# Side-chain mutations in a minibinder against a GYD domain protein

The target, a protein of the GYD domain superfamily, has the sequence: MPYYVILSTLTDEGRETLKEKPERILEVNKEIEKMGVKIIQQYAVLGPYDFVNIVEAPDNITVMKMSVQLGSRGTVQLMTMPAIEVEELIKNLKQ

The starting design, an 86-residue minibinder, has the sequence: GEAELRAAAARMAREARRVGIHSVEFRYEDGEGSLTITFYLDRRLSPADMERLFDRLERVQRAFEELFPGAAMTLQVRRAKSPSSQ

The predicted pose of the binder on its target:
């Protein structure tokens, strides 16, 4: 199953929601998984982004639909990047 | 090939604006066959508008996969609050 790296940034609206209800993160995680995207690892980070997610999804369309649905809520901006494990990259380059 | 990808991208951009997306950017990277799509949203989309967008997005993905089998696209979803985006 393909992997994706998602870098996300809270909007002003999203930041306010998180201050009032931090467990909303876990609710959104459940919604993401109902869309067919499995969260493998999730970190709150410091810097130009607020969260890093490593996810699996059956195909690119599934993860793109999830990204549009979440982004359309106005609480978060997302960059969703296809990813492969480094060992897969090494294997492909040794061909 | 590449002309077909550009045509699909242009159609998606026009139809995205029709359904209420503020703007769409495409960035095509040589080398690894990389395509980035950025949607700038300034409002929520209705479920029907989201389905129309998903249909168009699927067409771009198919055209990209035909050009680069097995490749996937990077997608950005941003809020259209920039003065240059209005």
């Amino acid at each position: 199953m393909p992997y994706y790296v998602i870098l996300s940034t809270l909007t002003d609206e999203g930041r306010e929601t998180l201050k009032e209800k931090p467990e909303r993160i876990l609710e959104v995680n459940k919604e993401i998984e109902k869309m067919g995207v499995k969260i493998i690892q999730q970190y709150a980070v410091l810097g130009p982004y607020d969260f890093v997610n490593i996810v699996e999804a059956p195909d690119n369309i599934t993860v793109m639909k999830m990204s549009v649905q979440l982004g359309s809520r106005g609480t978060v901006q997302l960059m969703t990047m296809p990813a492969i494990e480094v060992e897969e990259l090494i294997k492909n380059l040794k061909q | 090939g590449e002309a077909e990808l550009r045509a699909a991208a242009a159609r998606m951009a026009r139809e995205a604006r029709r359904v209420g997306i503020h703007s769409v950017e495409f960035r095509y990277e040589d080398g690894e066959g990389s395509l980035t799509i950025t949607f700038y949203l300034d409002r929520r989309l209705s479920p029907a508008d989201m389905e129309r967008l998903f249909d168009r997005l699927e067409r771009v993905q198919r055209a990209f996969e035909e050009l680069f089998p097995g490749a996937a696209m990077t997608l950005q979803v941003r809020r259209a609050k920039s003065p240059s985006s209005q």

The site comprises a target helix, from Asn60 to Arg73, and an adjoining strand, from Gln77 to Pro82. The binder's third strand pairs with the latter, with binder Leu75 and Val77 making backbone hydrogen bonds to target Thr80 and Leu78, respectively. The binder's second helix and second strand lie against the target helix.

All structures and outcomes here are computational predictions, and none has been tested experimentally. Each trial mutates the baseline, the best design so far, and is compared with it. Mutations are carried forward only when they improve on it.

Trial 1. Mutating leucine 57 to isoleucine and arginine 79 to glutamine weakens predicted binding. In the binder's second helix, Leu57 rests on target Met64, whereas Ile57 only grazes Met64 and Val68. On the third strand, Gln79 keeps the arginine's contacts with target Thr11 and Gln77 and adds a hydrogen bond to the Gly71 backbone. Looser helix packing is a plausible cause, although the mutations are not separated.

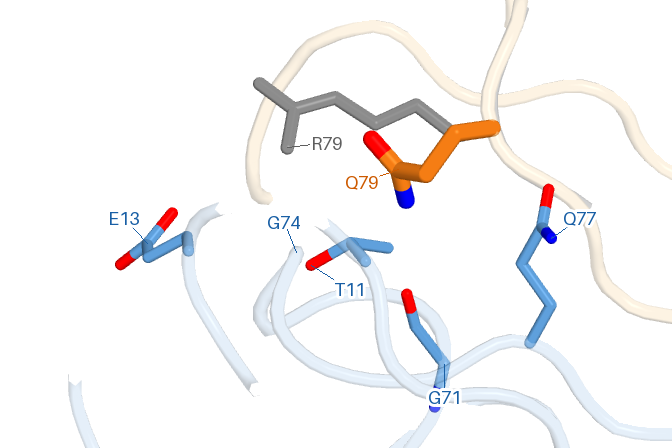
Arginine 79 to glutamine, with the old side chain in gray, the new in orange, and target Thr11, Glu13, Gly71, Gly74 and Gln77 in blue. In every panel, a dashed line is a polar contact in that particular model; the discussion ignores those that don't recur across predictions.

Trial 2. Leucine 53 to tryptophan with valine 77 to histidine gives a large predicted loss. Binder Val77 sits against target Ser67, Val68 and Gly71, while Leu53, in the second helix, brushes Val68. The variant cannot be placed reliably on the target. Either larger ring could crowd this region, and histidine also brings polar atoms to it.

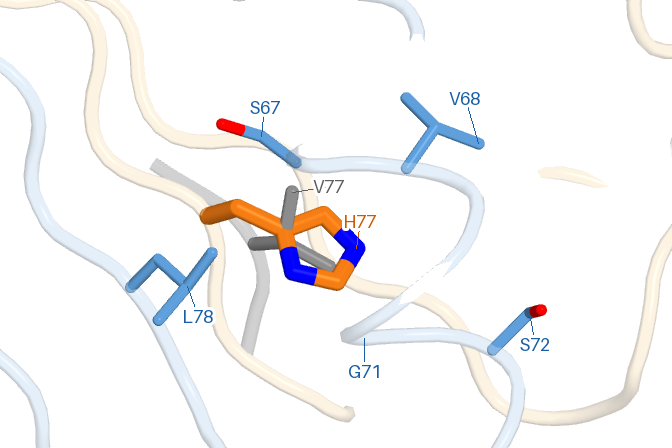
Valine 77 to histidine, near target Ser67, Val68, Gly71 and Leu78.

Trial 3. Arginine 79 to proline is strongly disfavored by the calculation. Binder Arg79 contacts target Thr11 and hydrogen bonds to Gln77 through its backbone, but with proline no dependable complex emerges. Proline lacks an amide hydrogen and restricts the backbone, which probably disrupts this end of the strand.

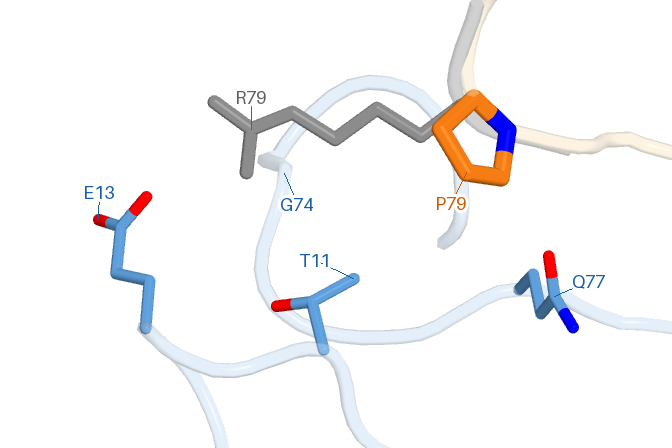
Arginine 79 to proline, beside target Thr11, Glu13 and Gln77.

Trial 4. The predicted effect of alanine 72 to threonine is negative. In the loop before the binder's third strand, Ala72 fits against target Asn60 and Pro82, whereas threonine retains only a faint contact with Pro82. The branched side chain may be too bulky here. Elsewhere, binder Arg44 approaches the like charge of target Arg73.

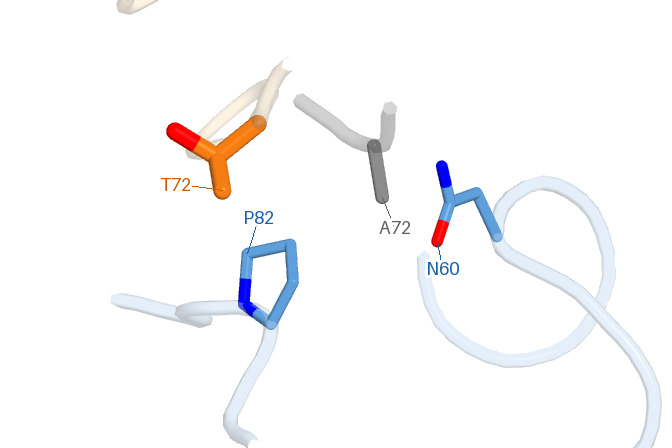
Alanine 72 to threonine, with target Asn60 and Pro82.

Trial 5. With phenylalanine 54 to glutamine and leucine 57 to aspartate, predicted binding is much weaker. Binder Phe54 covers Lys65, Val68 and Gln69 of the target helix, and Leu57 covers Met64. The variant has no well-defined binding position, probably because polar and charged groups are poor partners for this largely nonpolar surface.

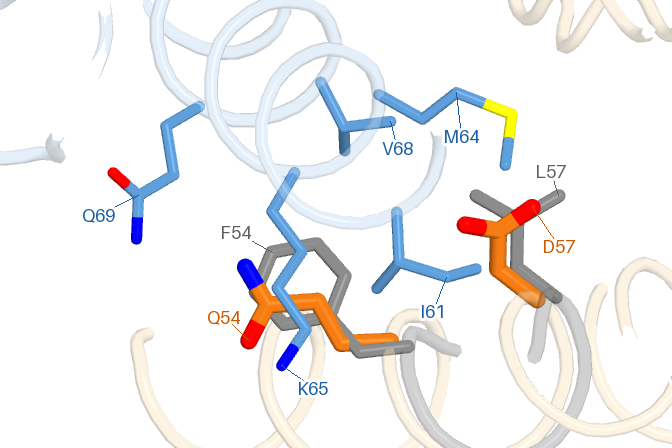
Phenylalanine 54 to glutamine and leucine 57 to aspartate, overlaid on the earlier pose beside target Met64, Lys65, Val68 and Gln69.

Trial 6. Glutamate 58 to aspartate and arginine 78 to asparagine together bring a predicted loss. The shorter Asp58 in the binder's helix scarcely reaches target Ile61, which glutamate contacts, while Asn78 on the strand stays against target Gln77. Binder Phe54 gains contacts with target Ile61 and Met64, but binder Ala72 leaves target Asn60. Either shortening could contribute.

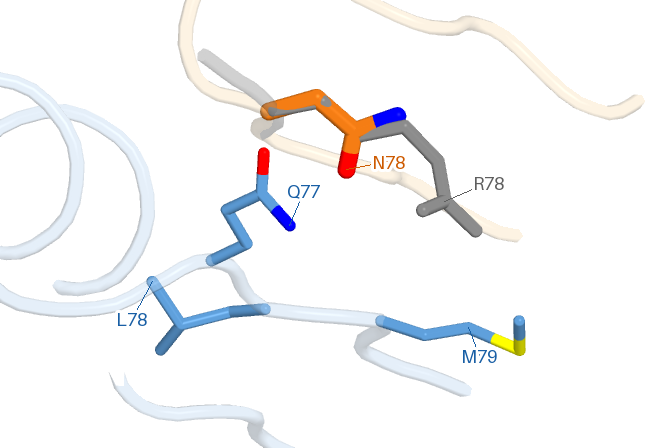
Arginine 78 to asparagine, opposite target Gln77, Leu78 and Met79.

Trial 7. Glutamine 76 to isoleucine is disfavored by the calculation. Both side chains lie against target Met79 across the paired strands, so the added hydrophobicity finds no new partner. Binder Leu57 gains a contact with target Ile61, and binder Ala72 loses one with target Asn60. These shifts do not clearly explain the result.

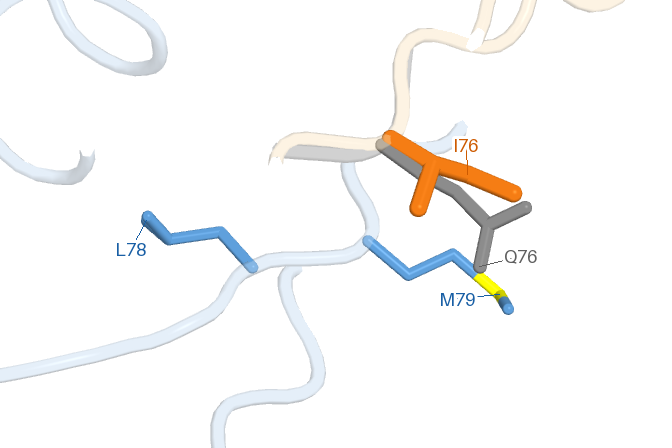
Glutamine 76 to isoleucine, beside target Leu78 and Met79.

Trial 8. Combining arginine 43 to tyrosine with glutamine 61 to alanine has a strongly negative predicted effect. Binder loop position 43 only skims target Ser72 with either residue. In the second helix, Ala61 still touches target Ile61 but loses glutamine's packing and hydrogen bond with Asn60, which also parts from binder Ala72. Those losses seem the likelier cause, despite a new backbone hydrogen bond from binder Ala71 to Asn60.

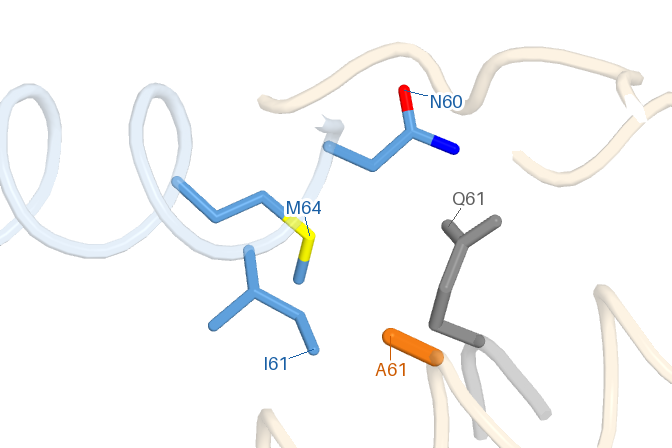
Glutamine 61 to alanine, facing target Asn60, Ile61 and Met64.

Trial 9. Methionine 73 to aspartate with threonine 74 to serine makes predicted binding far weaker. In the baseline, the binder's loop residue Met73 lies on target Met64, and Thr74 begins the strand against target Met81. No reliable arrangement is found for the variant. Both mutations remove nonpolar surface next to a target methionine, and the aspartate may be costly to bury.

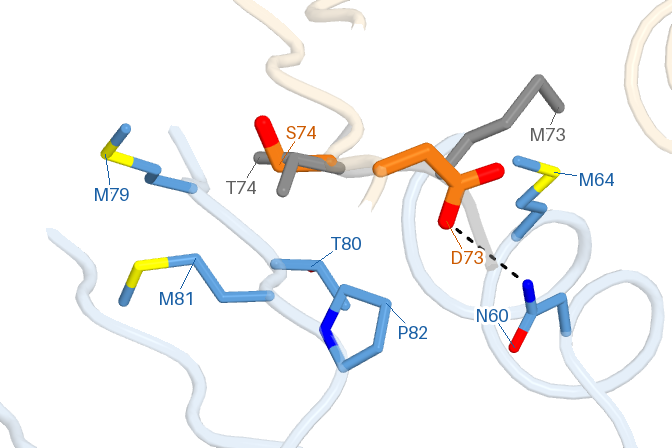
Methionine 73 to aspartate and threonine 74 to serine, near target Asn60, Met64 and Met81.

Trial 10. Methionine 73 to glutamine, made alone, gives a predicted loss. Glutamine still reaches target Met64, but target Asn60 loses both its hydrogen bond with the backbone of this residue and its contact with binder Ala72. A polar amide may suit the neighborhood of Met64 less well than a nonpolar side chain.

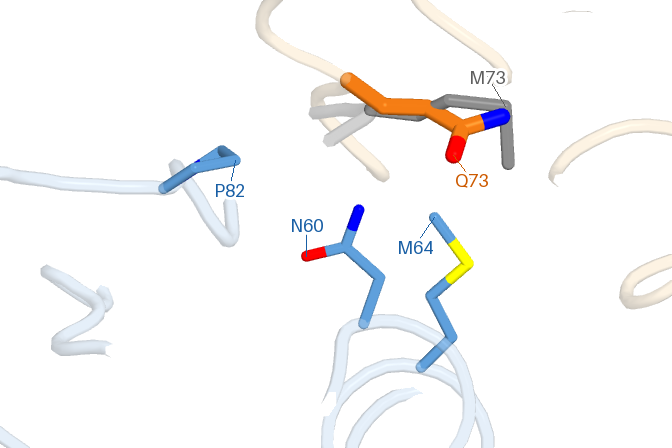
Methionine 73 to glutamine, with target Asn60, Met64 and Pro82.

Trial 11. After mutation of glutamine 76 to threonine and serine 85 to asparagine, predicted binding is weaker. Binder Thr76 keeps the contact with target Met79, and position 85, in the binder's tail, makes no lasting contact before or after. The contacts leave this loss unexplained.

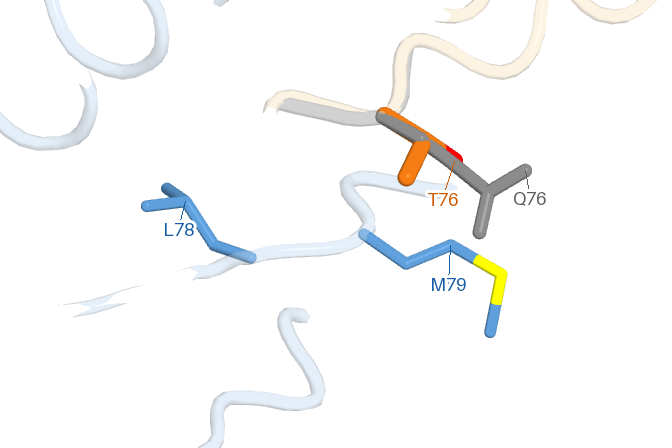
Glutamine 76 to threonine, beside target Leu78 and Met79.

Trial 12. Arginine 43 to tryptophan with phenylalanine 54 to alanine is heavily disfavored by the calculation. Binder Arg43 is peripheral, just reaching target Ser72, whereas Phe54 spans target Lys65, Val68 and Gln69. The variant's placement is uncertain. Removing the phenyl ring probably leaves a gap over the target helix, although an effect of the tryptophan cannot be excluded.

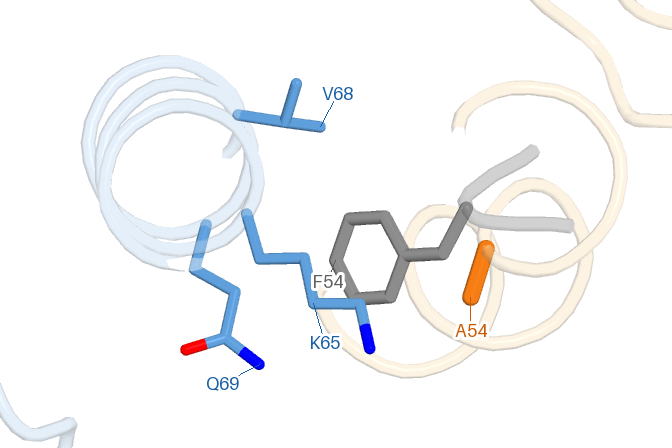
Phenylalanine 54 to alanine, overlaid on the earlier pose with target Lys65, Val68 and Gln69.

Trial 13. For arginine 79 to threonine, the predicted effect is negative. Threonine preserves the backbone hydrogen bond to target Gln77 and adds another hydrogen bond to it, but gives up packing against Thr11 and Gln77. Binder Arg44 also nears the positive charge of target Arg73. Arginine's reach may be worth more than the added bond.

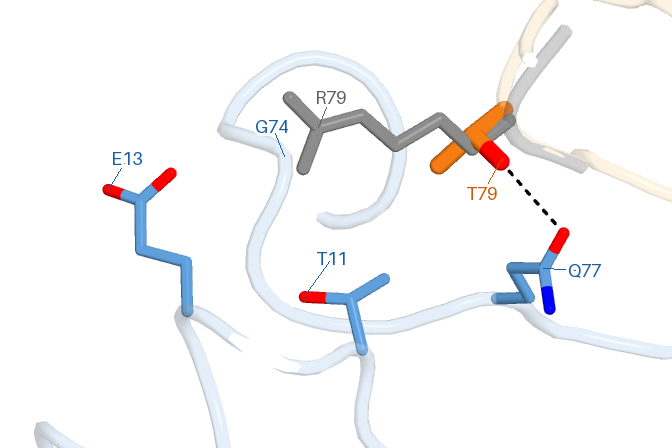
Arginine 79 to threonine, near target Thr11, Glu13 and Gln77.

Trial 14. Leucine 41 to arginine produces a large predicted loss. From the binder's second strand, Leu41 meets target Ser72, and its replacement leaves the complex without a trustworthy geometry. A long cationic side chain is plausibly hard to accommodate here, particularly near target Arg73.

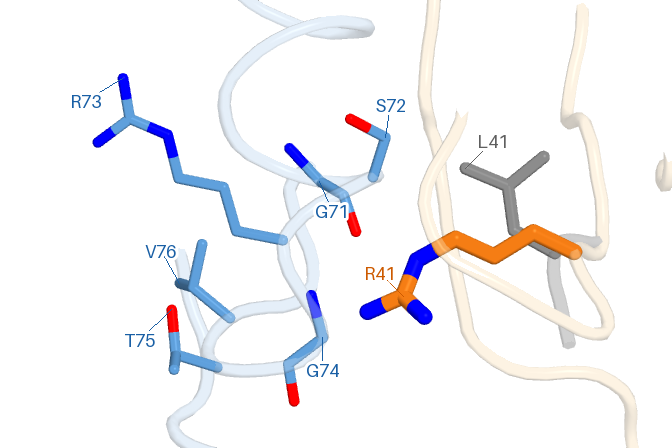
Leucine 41 to arginine, overlaid on the earlier pose beside target Gly71, Ser72, Arg73 and Gly74.

Trial 15. On its own, arginine 78 to asparagine weakens predicted binding. The contact with target Gln77 persists, while the distant binder Ala72 again loses target Asn60, so no local explanation is evident. This mutation could account for the loss in trial 6, which leaves the effect of aspartate at binder position 58 unresolved.

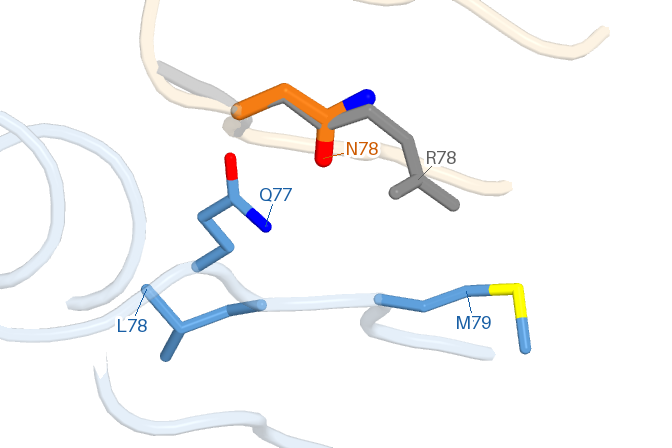
Arginine 78 to asparagine, with target Gln77, Leu78 and Met79.

Trial 16. Methionine 73 to proline gives a predicted gain. Proline gives up the contact with target Met64 and the backbone hydrogen bond to Asn60, and only lightly touches Thr80 and Pro82, so direct contacts do not explain the improvement. Its ring may instead hold the binder loop in a shape suited to strand pairing, without the polarity of aspartate or glutamine. This variant becomes the baseline.

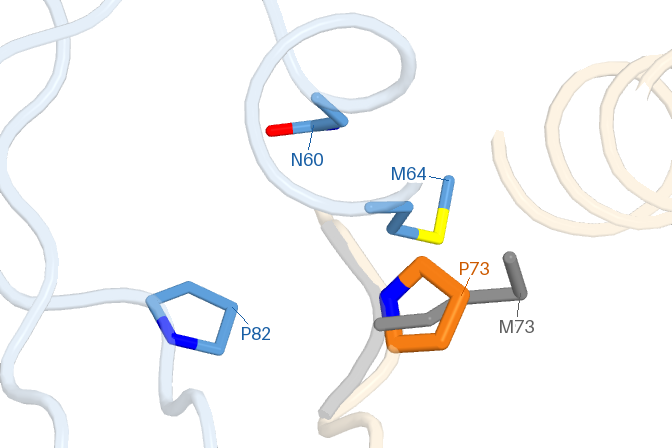
Methionine 73 to proline, near target Asn60, Met64 and Pro82.

Trial 17. With leucine 41 to phenylalanine and threonine 74 to valine, predicted binding is stronger. Binder Phe41 keeps target Ser72 and extends to Val68, while Val74 meets target Met81 with a methyl group in place of threonine's hydroxyl. Binder Glu58 gains a salt bridge to target Lys65, and the hydrogen bond to target Asn60 passes from binder Gln61 to the Ala71 backbone. Better nonpolar packing at either mutated position could be responsible. Both mutations join Pro73 in the baseline.

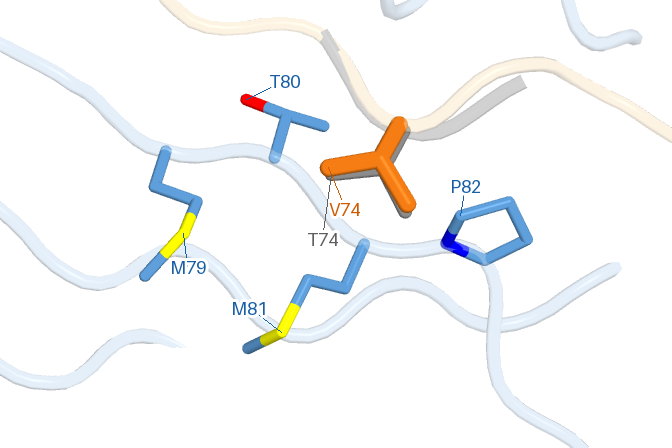
Threonine 74 to valine, opposite target Met79, Thr80, Met81 and Pro82.

Trial 18. Phenylalanine 54 to tryptophan with proline 73 to tyrosine has a strongly negative predicted effect. Binder Trp54 keeps target Lys65 but exchanges Val68 for Gln69. Pro73 touches target Met64 in this baseline, and tyrosine reaches both Met64 and Asn60. Binder Leu57, Glu58 and Gln61 lose packing against target Ile61, Lys65 and Asn60, respectively, suggesting that one or both larger rings displace the binder's helix.

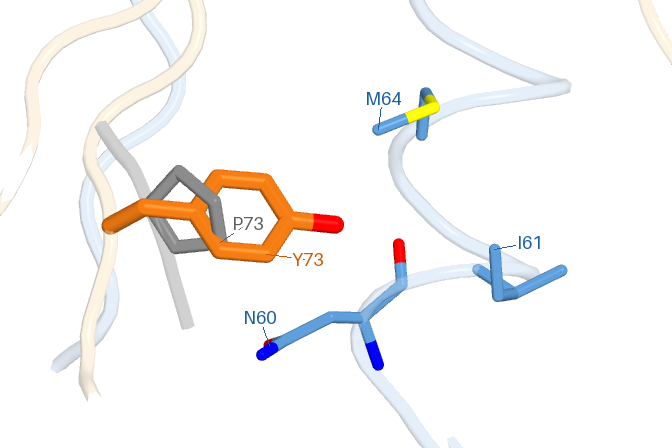
Proline 73 to tyrosine, beside target Asn60, Ile61 and Met64.

Trial 19. Leucine 53 to arginine with leucine 57 to phenylalanine leaves predicted binding much weaker. Binder Arg53 loses leucine's marginal contact with target Val68, and Phe57 retains target Met64 but not Ile61. Binder Phe54 also leaves Val68, and the salt bridge from Glu58 to target Lys65 breaks. New contacts through binder Phe39, Phe41 and Leu45 suggest that the binder shifts at the expense of its helix.

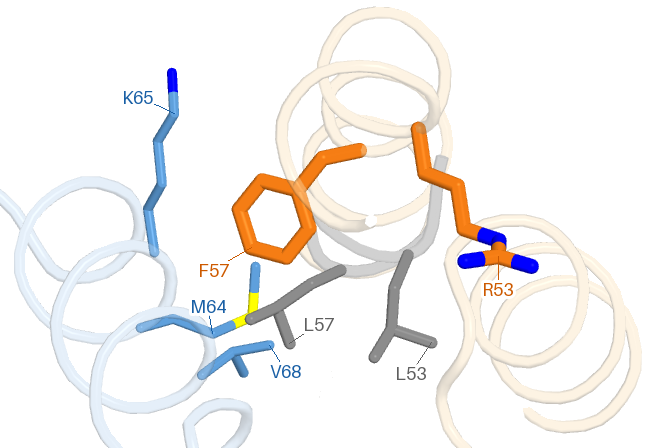
Leucine 57 to phenylalanine and leucine 53 to arginine, with the old binder overlaid on the new pose near target Met64, Lys65 and Val68.

The best design overall is that of trial 17, which carries leucine 41 to phenylalanine, methionine 73 to proline and threonine 74 to valine. Its predicted binding is much stronger than that of the starting design, and its interface is modelled with confidence.

Its sequence is: GEAELRAAAARMAREARRVGIHSVEFRYEDGEGSLTITFYFDRRLSPADMERLFDRLERVQRAFEELFPGAAPVLQVRRAKSPSSQ

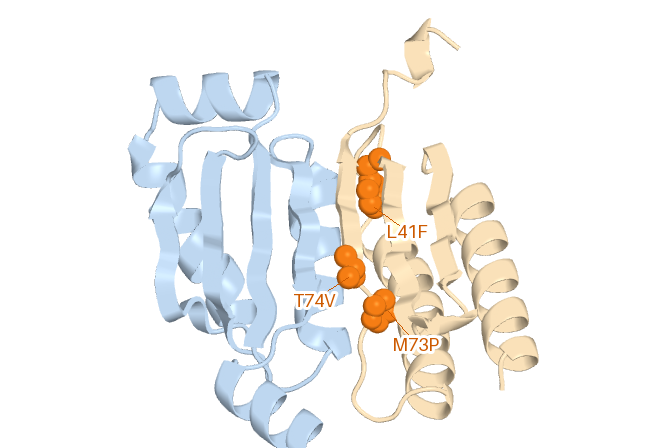
The whole final complex, with the target in pale blue, the binder in pale orange and the side chains that differ from the start as orange spheres.

Against this target, the predictions favor a binder that pairs with the exposed strand while covering the neighboring helix with closely fitted nonpolar side chains. Binder Leu75 and Val77 do both, bonding to the target's backbone and resting on its Met64 and Val68, respectively. Aromatic rings at binder positions 39, 41 and 54 gather around target Val68, and leucine at 57 covers Ile61 and Met64. The preferred entry to the binder's strand is compact, with alanine at 72, proline at 73 and valine at 74, although Val74 and Phe41 are supported only as a pair.

Around this core, the calculation favors long polar side chains. In the final model, binder Glu58 and Arg79 form salt bridges with target Lys65 and Glu13, while binder Gln61, Gln76 and Arg78 lie against target Asn60, Met79 and Gln77, respectively. The predictions argue against shortening these residues, placing proline at binder position 79, or introducing arginine at 41 or polar groups at 73. On the less direct evidence of paired mutations, they also disfavor polar or larger residues at binder positions 53, 54, 57 and 77, and removal of the ring at 54.